# A nanobody against the Sm-like protein LSM6A

The target was LSM6A from seed plants: MSGVEEKVSGTTKTPADFLKSIRGRPVVVKLNSGVDYRGTLTCLDGYMNIAMEQTEEYVNGQLKNKYGDAFIRGNNVLYISTVNMTVADGA

The starting binder was a nanobody (VHH): QVQLVESGGGLVQAGDSLRLSCAASGLTISSYTMGWFRQAPGREREFVASISRSGTPMYGTDSVKGRFAISRDNAKNTMYLQMNSLKPEDTAVYYCAAGYQFSSVLVFAYWGQGTQVTVSS

The two are predicted to dock like this:
Amino acid sequence: MSGVEEKVSGTTKTPADFLKSIRGRPVVVKLNSGVDYRGTLTCLDGYMNIAMEQTEEYVNGQLKNKYGDAFIRGNNVLYISTVNMTVADGA
Amino acid sequence: QVQLVESGGGLVQAGDSLRLSCAASGLTISSYTMGWFRQAPGREREFVASISRSGTPMYGTDSVKGRFAISRDNAKNTMYLQMNSLKPEDTAVYYCAAGYQFSSVLVFAYWGQGTQVTVSS
């Protein structure tokens, strides 16, 4: 296992590496219903279950609720996007 | 370092067409799901279209479907958005994005700086 990690291209190599790279980042989770959840992504598993913290619910651009920790099932999700418009270095 | 650079925006009249390009460097788009988003002043960022690694498109709303066409040219490492029958409501900054599709969920983490499209009536 350890002998195969020597090739770092400067981008994410696998889907799992990609998911690790966005964990801990501010994200928007857009539901199929049109509702947005904005917060910090803490966990995203292979079944696309999503855990977030400091989560706010927006409807039509209007803040409707603030939650602490939130759990979102992937079957309700249209997309997840990072809030930062440029790729940043660091954690 | 990843760069996505949009071009092709401008000022046009309602009913006109535009073709946006997204040139990528630092990543090979054939390995990614690519997408277009847009953001009008005072509005939230809106999903416009995505195209899978295999070339399957998905569109955000019915008003976009049939008027816009997303495509990719992996040999040129470039993605496109053909926008036809433009309406003033299409006025926005358009952003190129790269990410992955996991099951039914799109995940985008790489972004361009945007190109302005303005459609006057």

## The site

The site combined a helix carrying target Pro15, Phe18 and Leu19, the nearby Met48, and a strand running from Leu78 to Thr82. The binder's CDR3 loop paired with that strand through backbone hydrogen bonds and laid side chains against the helix, while framework residues met target Tyr79 and Met85. Numbering is sequential along each chain and follows no antibody scheme.

All structures, and the effects of all sequence changes, were computed rather than measured. Each variant was made from, and compared with, the best design so far, called the working design.

## CDR3 beside the target strand

L106D replaced a CDR3 leucine that rested on target Tyr79 and made backbone hydrogen bonds with Leu78 and Ile80. The substitution greatly strengthened predicted binding and entered the working design. Asp106 kept only the bond to Ile80, but binder Val105 moved from Ile80 to Tyr79, binder Met58 met Leu78, and binder Arg45 bonded to the Val83 backbone. The gain may have come from this resettling, since the carboxylate had no evident partner.

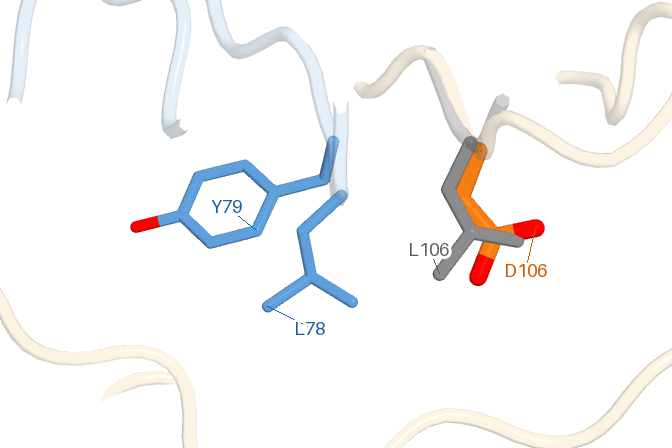
L106D beside target Leu78 and Tyr79, with the old side chain in gray, the new one in orange and target residues in blue. Throughout, dashed lines are the polar contacts of just the one model drawn; a bond that most other predictions lack is treated as absent in the text.

A109V enlarged a CDR3 alanine that lay against target Phe18. Binding was expected to fall. The valine touched target Ile22 instead of Phe18, suggesting that a branched side chain could not sit where the methyl group had.

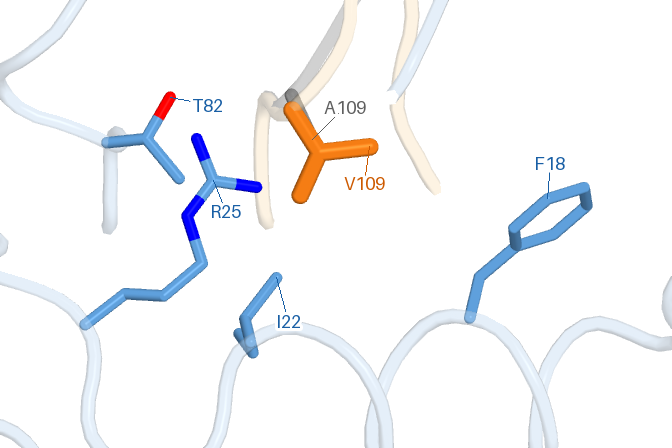
A109V among target Phe18, Ile22, Arg25 and Thr82.

A109L put a longer side chain at the same contact with target Phe18. The predicted verdict was a loss. Leucine kept that contact, but binder Tyr110 lost its own with Phe18. As with valine, the likely problem was limited room beside the helix.

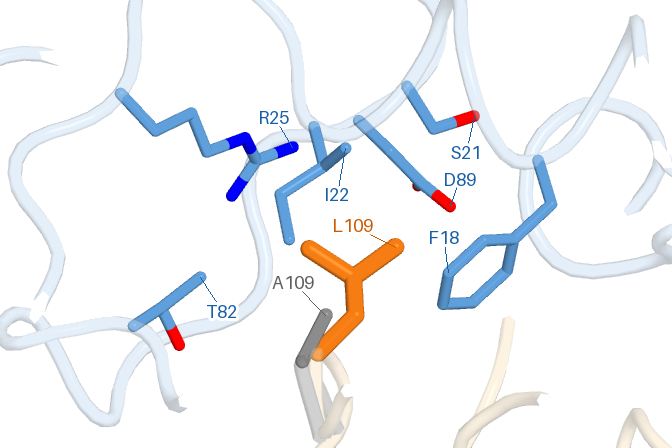
A109L with target Phe18, Ser21, Ile22 and Arg25.

## The CDR3 tip and CDR2

Y100W exchanged the CDR3 tyrosine covering target Pro15 and Phe18 for tryptophan. It greatly weakened predicted binding. The indole touched the same two residues, so the contacts did not explain the loss, although the larger ring may have fitted less comfortably.

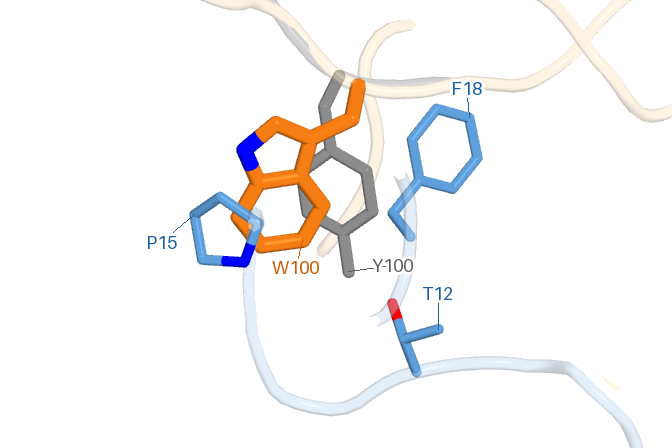
Y100W near target Thr12, Pro15 and Phe18.

S103Y placed a ring where a CDR3 serine had only grazed target Gly46. The model expected binding to fall. Tyr103 settled against target Gly46 and Met48, while binder Phe102 lost Met48 and binder Arg45 lost its bonds to the Thr82 and Val83 backbone. The new packing apparently came at the expense of existing contacts.

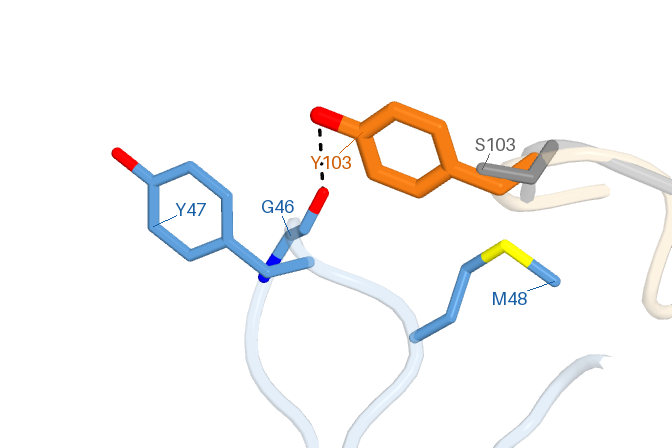
S103Y beside target Gly46, Tyr47 and Met48.

P57I changed a CDR2 proline that had no lasting contact with the target. The computed result was a loss. Isoleucine found no partner either, and among other shifts, neighbouring binder Met58 left target Leu78. The proline may have helped by holding its loop in shape.

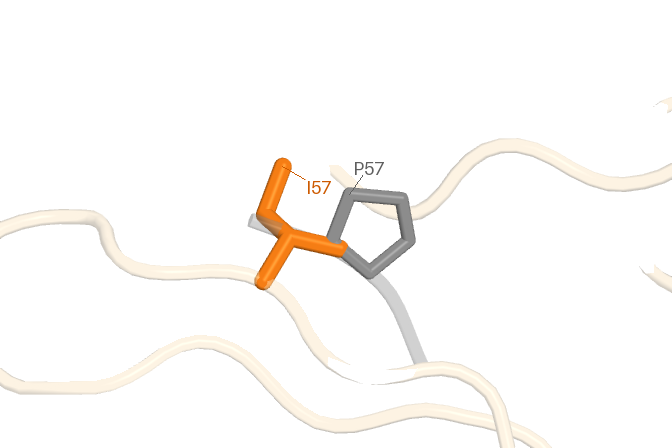
P57I, with no target residue near enough to be drawn.

V105T added a hydroxyl where CDR3 valine nestled against target Met48, Val77 and Tyr79. This weakened modelled binding. Threonine kept all those contacts and gained a hydrogen bond to the Val77 backbone, which probably failed to repay the cost of removing a polar group from water.

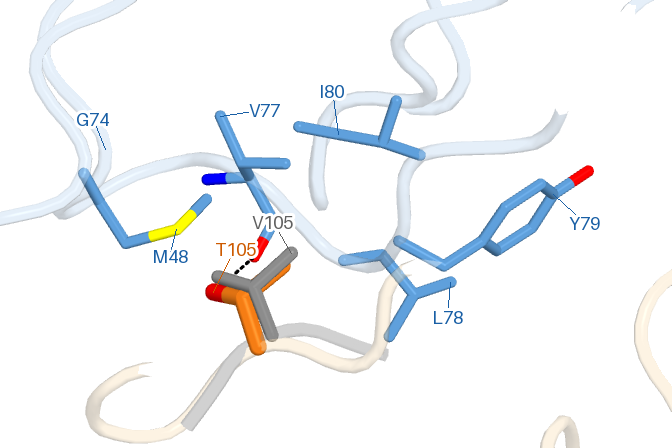
V105T among target Met48, Val77, Tyr79 and Ile80.

## Around the target's Phe18 and Met48

F102H/D106L replaced the phenylalanine spanning target Pro15, Phe18, Leu19 and Met48, and restored leucine where Asp106 bonded to target Ile80. Binding was predicted to fall sharply. His102 touched only target Leu19 and Gly46, while Leu106 regained Tyr79 and binder Val105 lost it. Undoing L106D was probably costly, and the smaller, more polar histidine may have added to the loss.

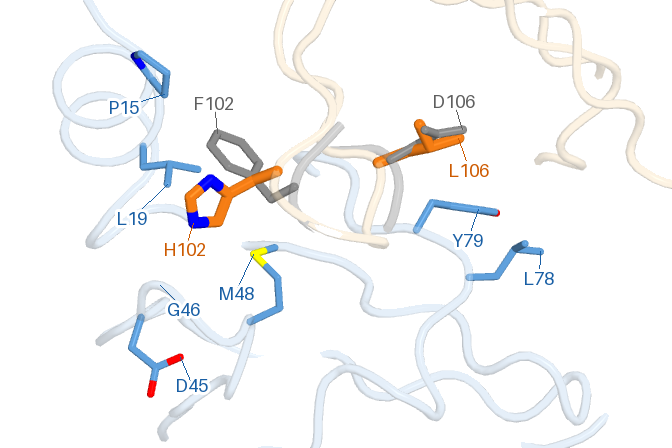
F102H/D106L with target Pro15, Leu19, Gly46, Met48 and Tyr79.

V105H/Y110L altered the valine against target Met48, Val77 and Tyr79, and the CDR3 tyrosine against target Phe18. The predicted verdict was a large loss. His105 no longer touched Tyr79, Leu110 met target Ala88 instead of Phe18, and binder Phe102 left Met48. Poorer cover of the hydrophobic surface was a plausible cause, though neither substitution could be singled out.

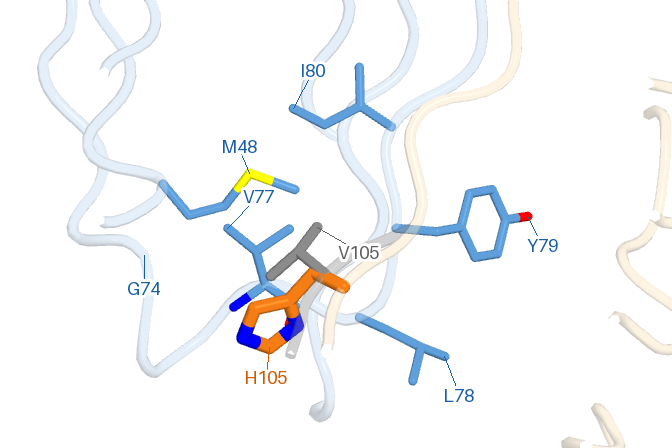
V105H near target Met48, Val77 and Tyr79.

S103T added a methyl group to the serine that brushed target Gly46. It greatly weakened predicted binding. Thr103 made no persistent target contact, and no other contact changed, leaving the size of the loss unexplained. Since tyrosine also fared worse, the loop may have needed a small residue here.

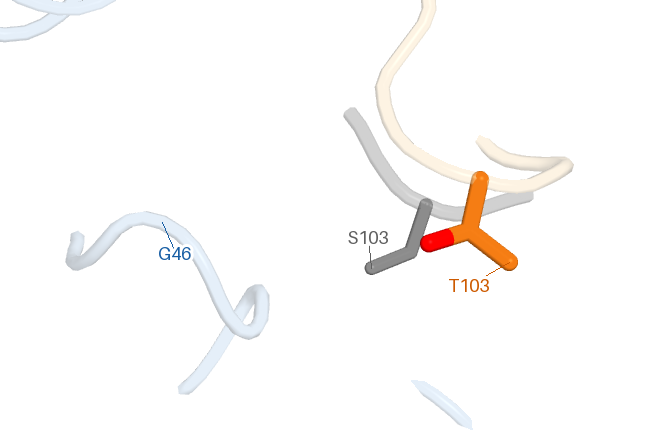
S103T beside target Gly46.

Y100F/D106L removed the hydroxyl from the ring on target Pro15 and Phe18, and returned leucine to the position paired with target Ile80. The model expected binding to drop steeply. Phe100 kept both ring contacts and Leu106 again met target Tyr79, but binder Glu44 lost its salt bridge to target Arg38, and binder Arg45 its bonds to the target backbone. The reversion might have accounted for the drop, so the hydroxyl's value remained uncertain.

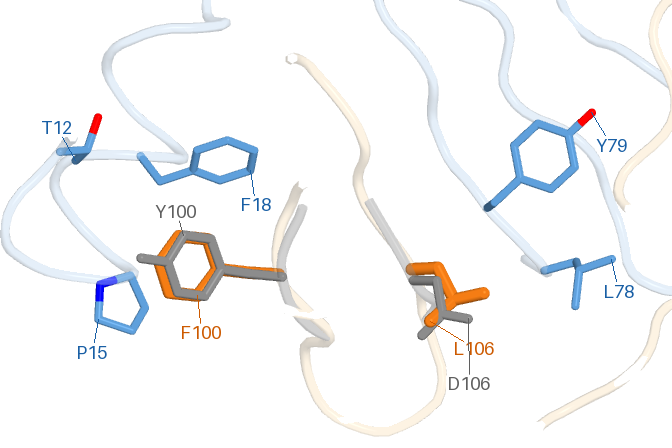
Y100F/D106L with target Pro15, Phe18, Leu78 and Tyr79.

F102Y/V107T added hydroxyls to the ring on target Pro15, Phe18, Leu19 and Met48 and to the CDR3 position touching target Phe18 and Ile80. The computed verdict was a large loss. The variant could not be placed reliably on the target, so its contacts were unknown. One or both polar groups may have suited this oily patch poorly.

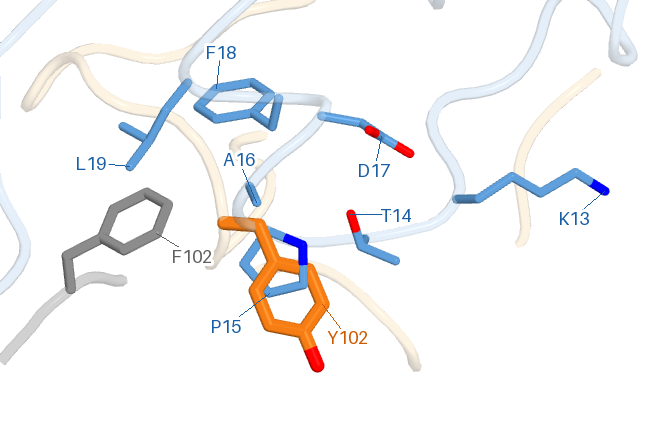
F102Y, with the variant laid onto the earlier design's pose, near target Pro15, Phe18 and Leu19.

## The base of CDR3 and the neighbouring loops

F108W/Y110E changed the phenylalanine whose backbone paired with target Ile80 and Thr82, and the tyrosine on target Phe18. Together they greatly weakened predicted binding. Trp108 kept the pairing and lay against target Tyr79 and Ser81, while Glu110 traded Phe18 for a salt bridge with target Lys13. Binder Arg45 lost its hydrogen bonds to the target, and binder Met58 left Leu78. The new contacts seemingly could not compensate, whichever substitution was responsible.

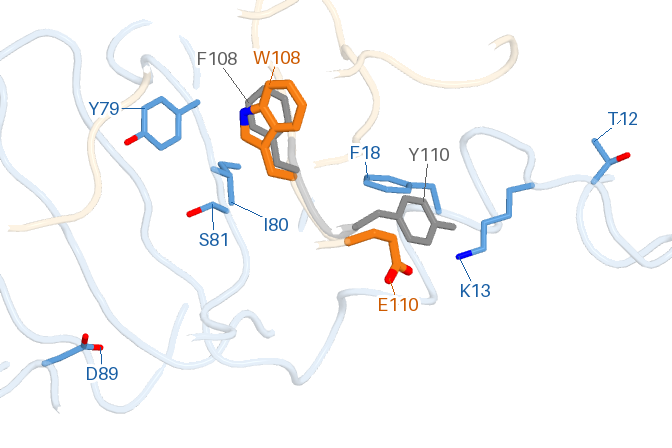
F108W/Y110E with target Lys13, Phe18, Tyr79 and Ser81.

S104Y/F108L enlarged a CDR3 serine with no regular target partner and removed the ring from the residue paired with target Ile80 and Thr82. Binding was expected to fall heavily. No dependable arrangement of the complex emerged, so contacts could not show whether added bulk or the missing ring mattered more.

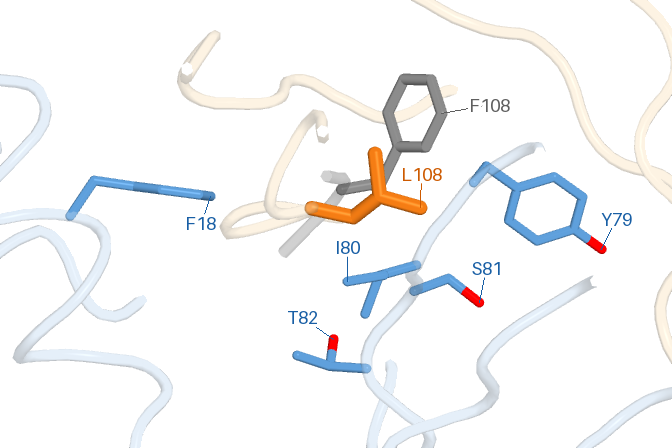
F108L, with the variant superimposed on the earlier design's pose, beside target Tyr79, Ile80, Ser81 and Thr82.

T33V/A109G changed a CDR1 threonine without a stable target contact and removed the methyl group resting on target Phe18. The predicted verdict was roughly neutral, and the pair was not carried forward. Val33 remained unengaged, and Gly109 only skimmed target Phe18, Ile22, Arg25 and Thr82. This fitted a preference for small residues at binder position 109, although the two substitutions could have offset each other.

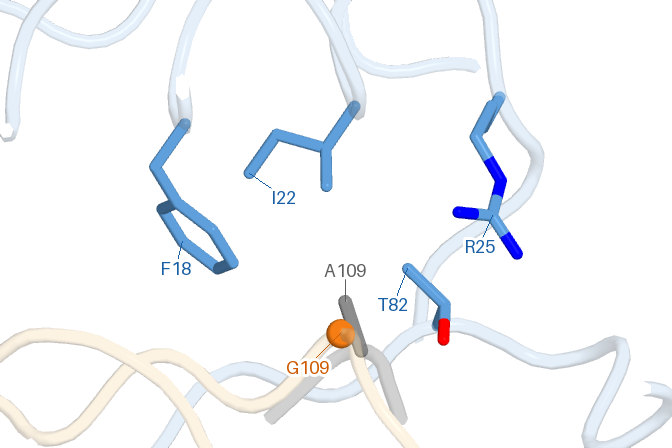
A109G among target Phe18, Ile22, Arg25 and Thr82.

Y32R/T56K put positive charges in place of a CDR1 tyrosine that lightly touched target Thr12 and a CDR2 threonine with no consistent target contact. The pair strengthened predicted binding and joined the working design. Arg32 still only grazed Thr12, and Lys56 found no steady partner, so direct contacts did not explain the gain. Longer-range electrostatics or altered loop preferences were possible causes, and neither substitution could be credited alone.

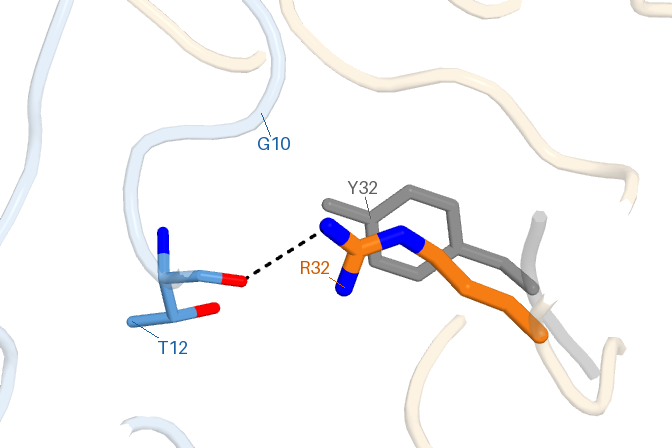
Y32R near target Gly10 and Thr12.

## The whole interface

The best design overall carried Y32R/T56K/L106D and was predicted to bind far better than the starting nanobody: QVQLVESGGGLVQAGDSLRLSCAASGLTISSRTMGWFRQAPGREREFVASISRSGKPMYGTDSVKGRFAISRDNAKNTMYLQMNSLKPEDTAVYYCAAGYQFSSVDVFAYWGQGTQVTVSS

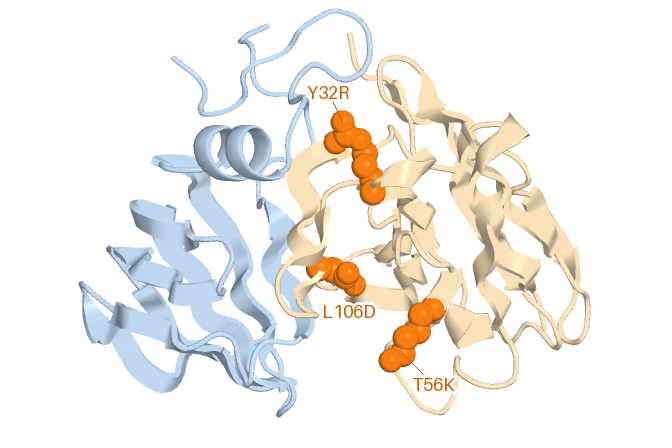
The final complex, with the target in pale blue, the binder in pale orange and the side chains changed by Y32R/T56K/L106D as orange spheres.

In this confidently modelled complex, the backbone of binder residues 106 and 108 paired with target Ile80 and Thr82. The framework supported the pairing, with binder Phe37 and Phe47 on target Tyr79, binder Arg45, Tyr95 and Trp111 around target Met85, and binder Glu44 bridging to target Arg38. These framework positions were never varied.

The predictions favored a binder that kept this strand pairing and covered the adjoining hydrophobic patch closely. That meant aromatic rings at binder positions 100, 102 and 110 around target Phe18, valines at 105 and 107, and phenylalanine at 108, although the evidence for 102, 107, 108 and 110 came only from paired substitutions. They also favored aspartate over leucine at 106, small residues at 103 and 109, proline at 57, and Arg32 together with Lys56 at the periphery. The changes to avoid were extra bulk at 100, 103 or 109 and greater polarity against the hydrophobic patch, even when these brought a new contact or hydrogen bond.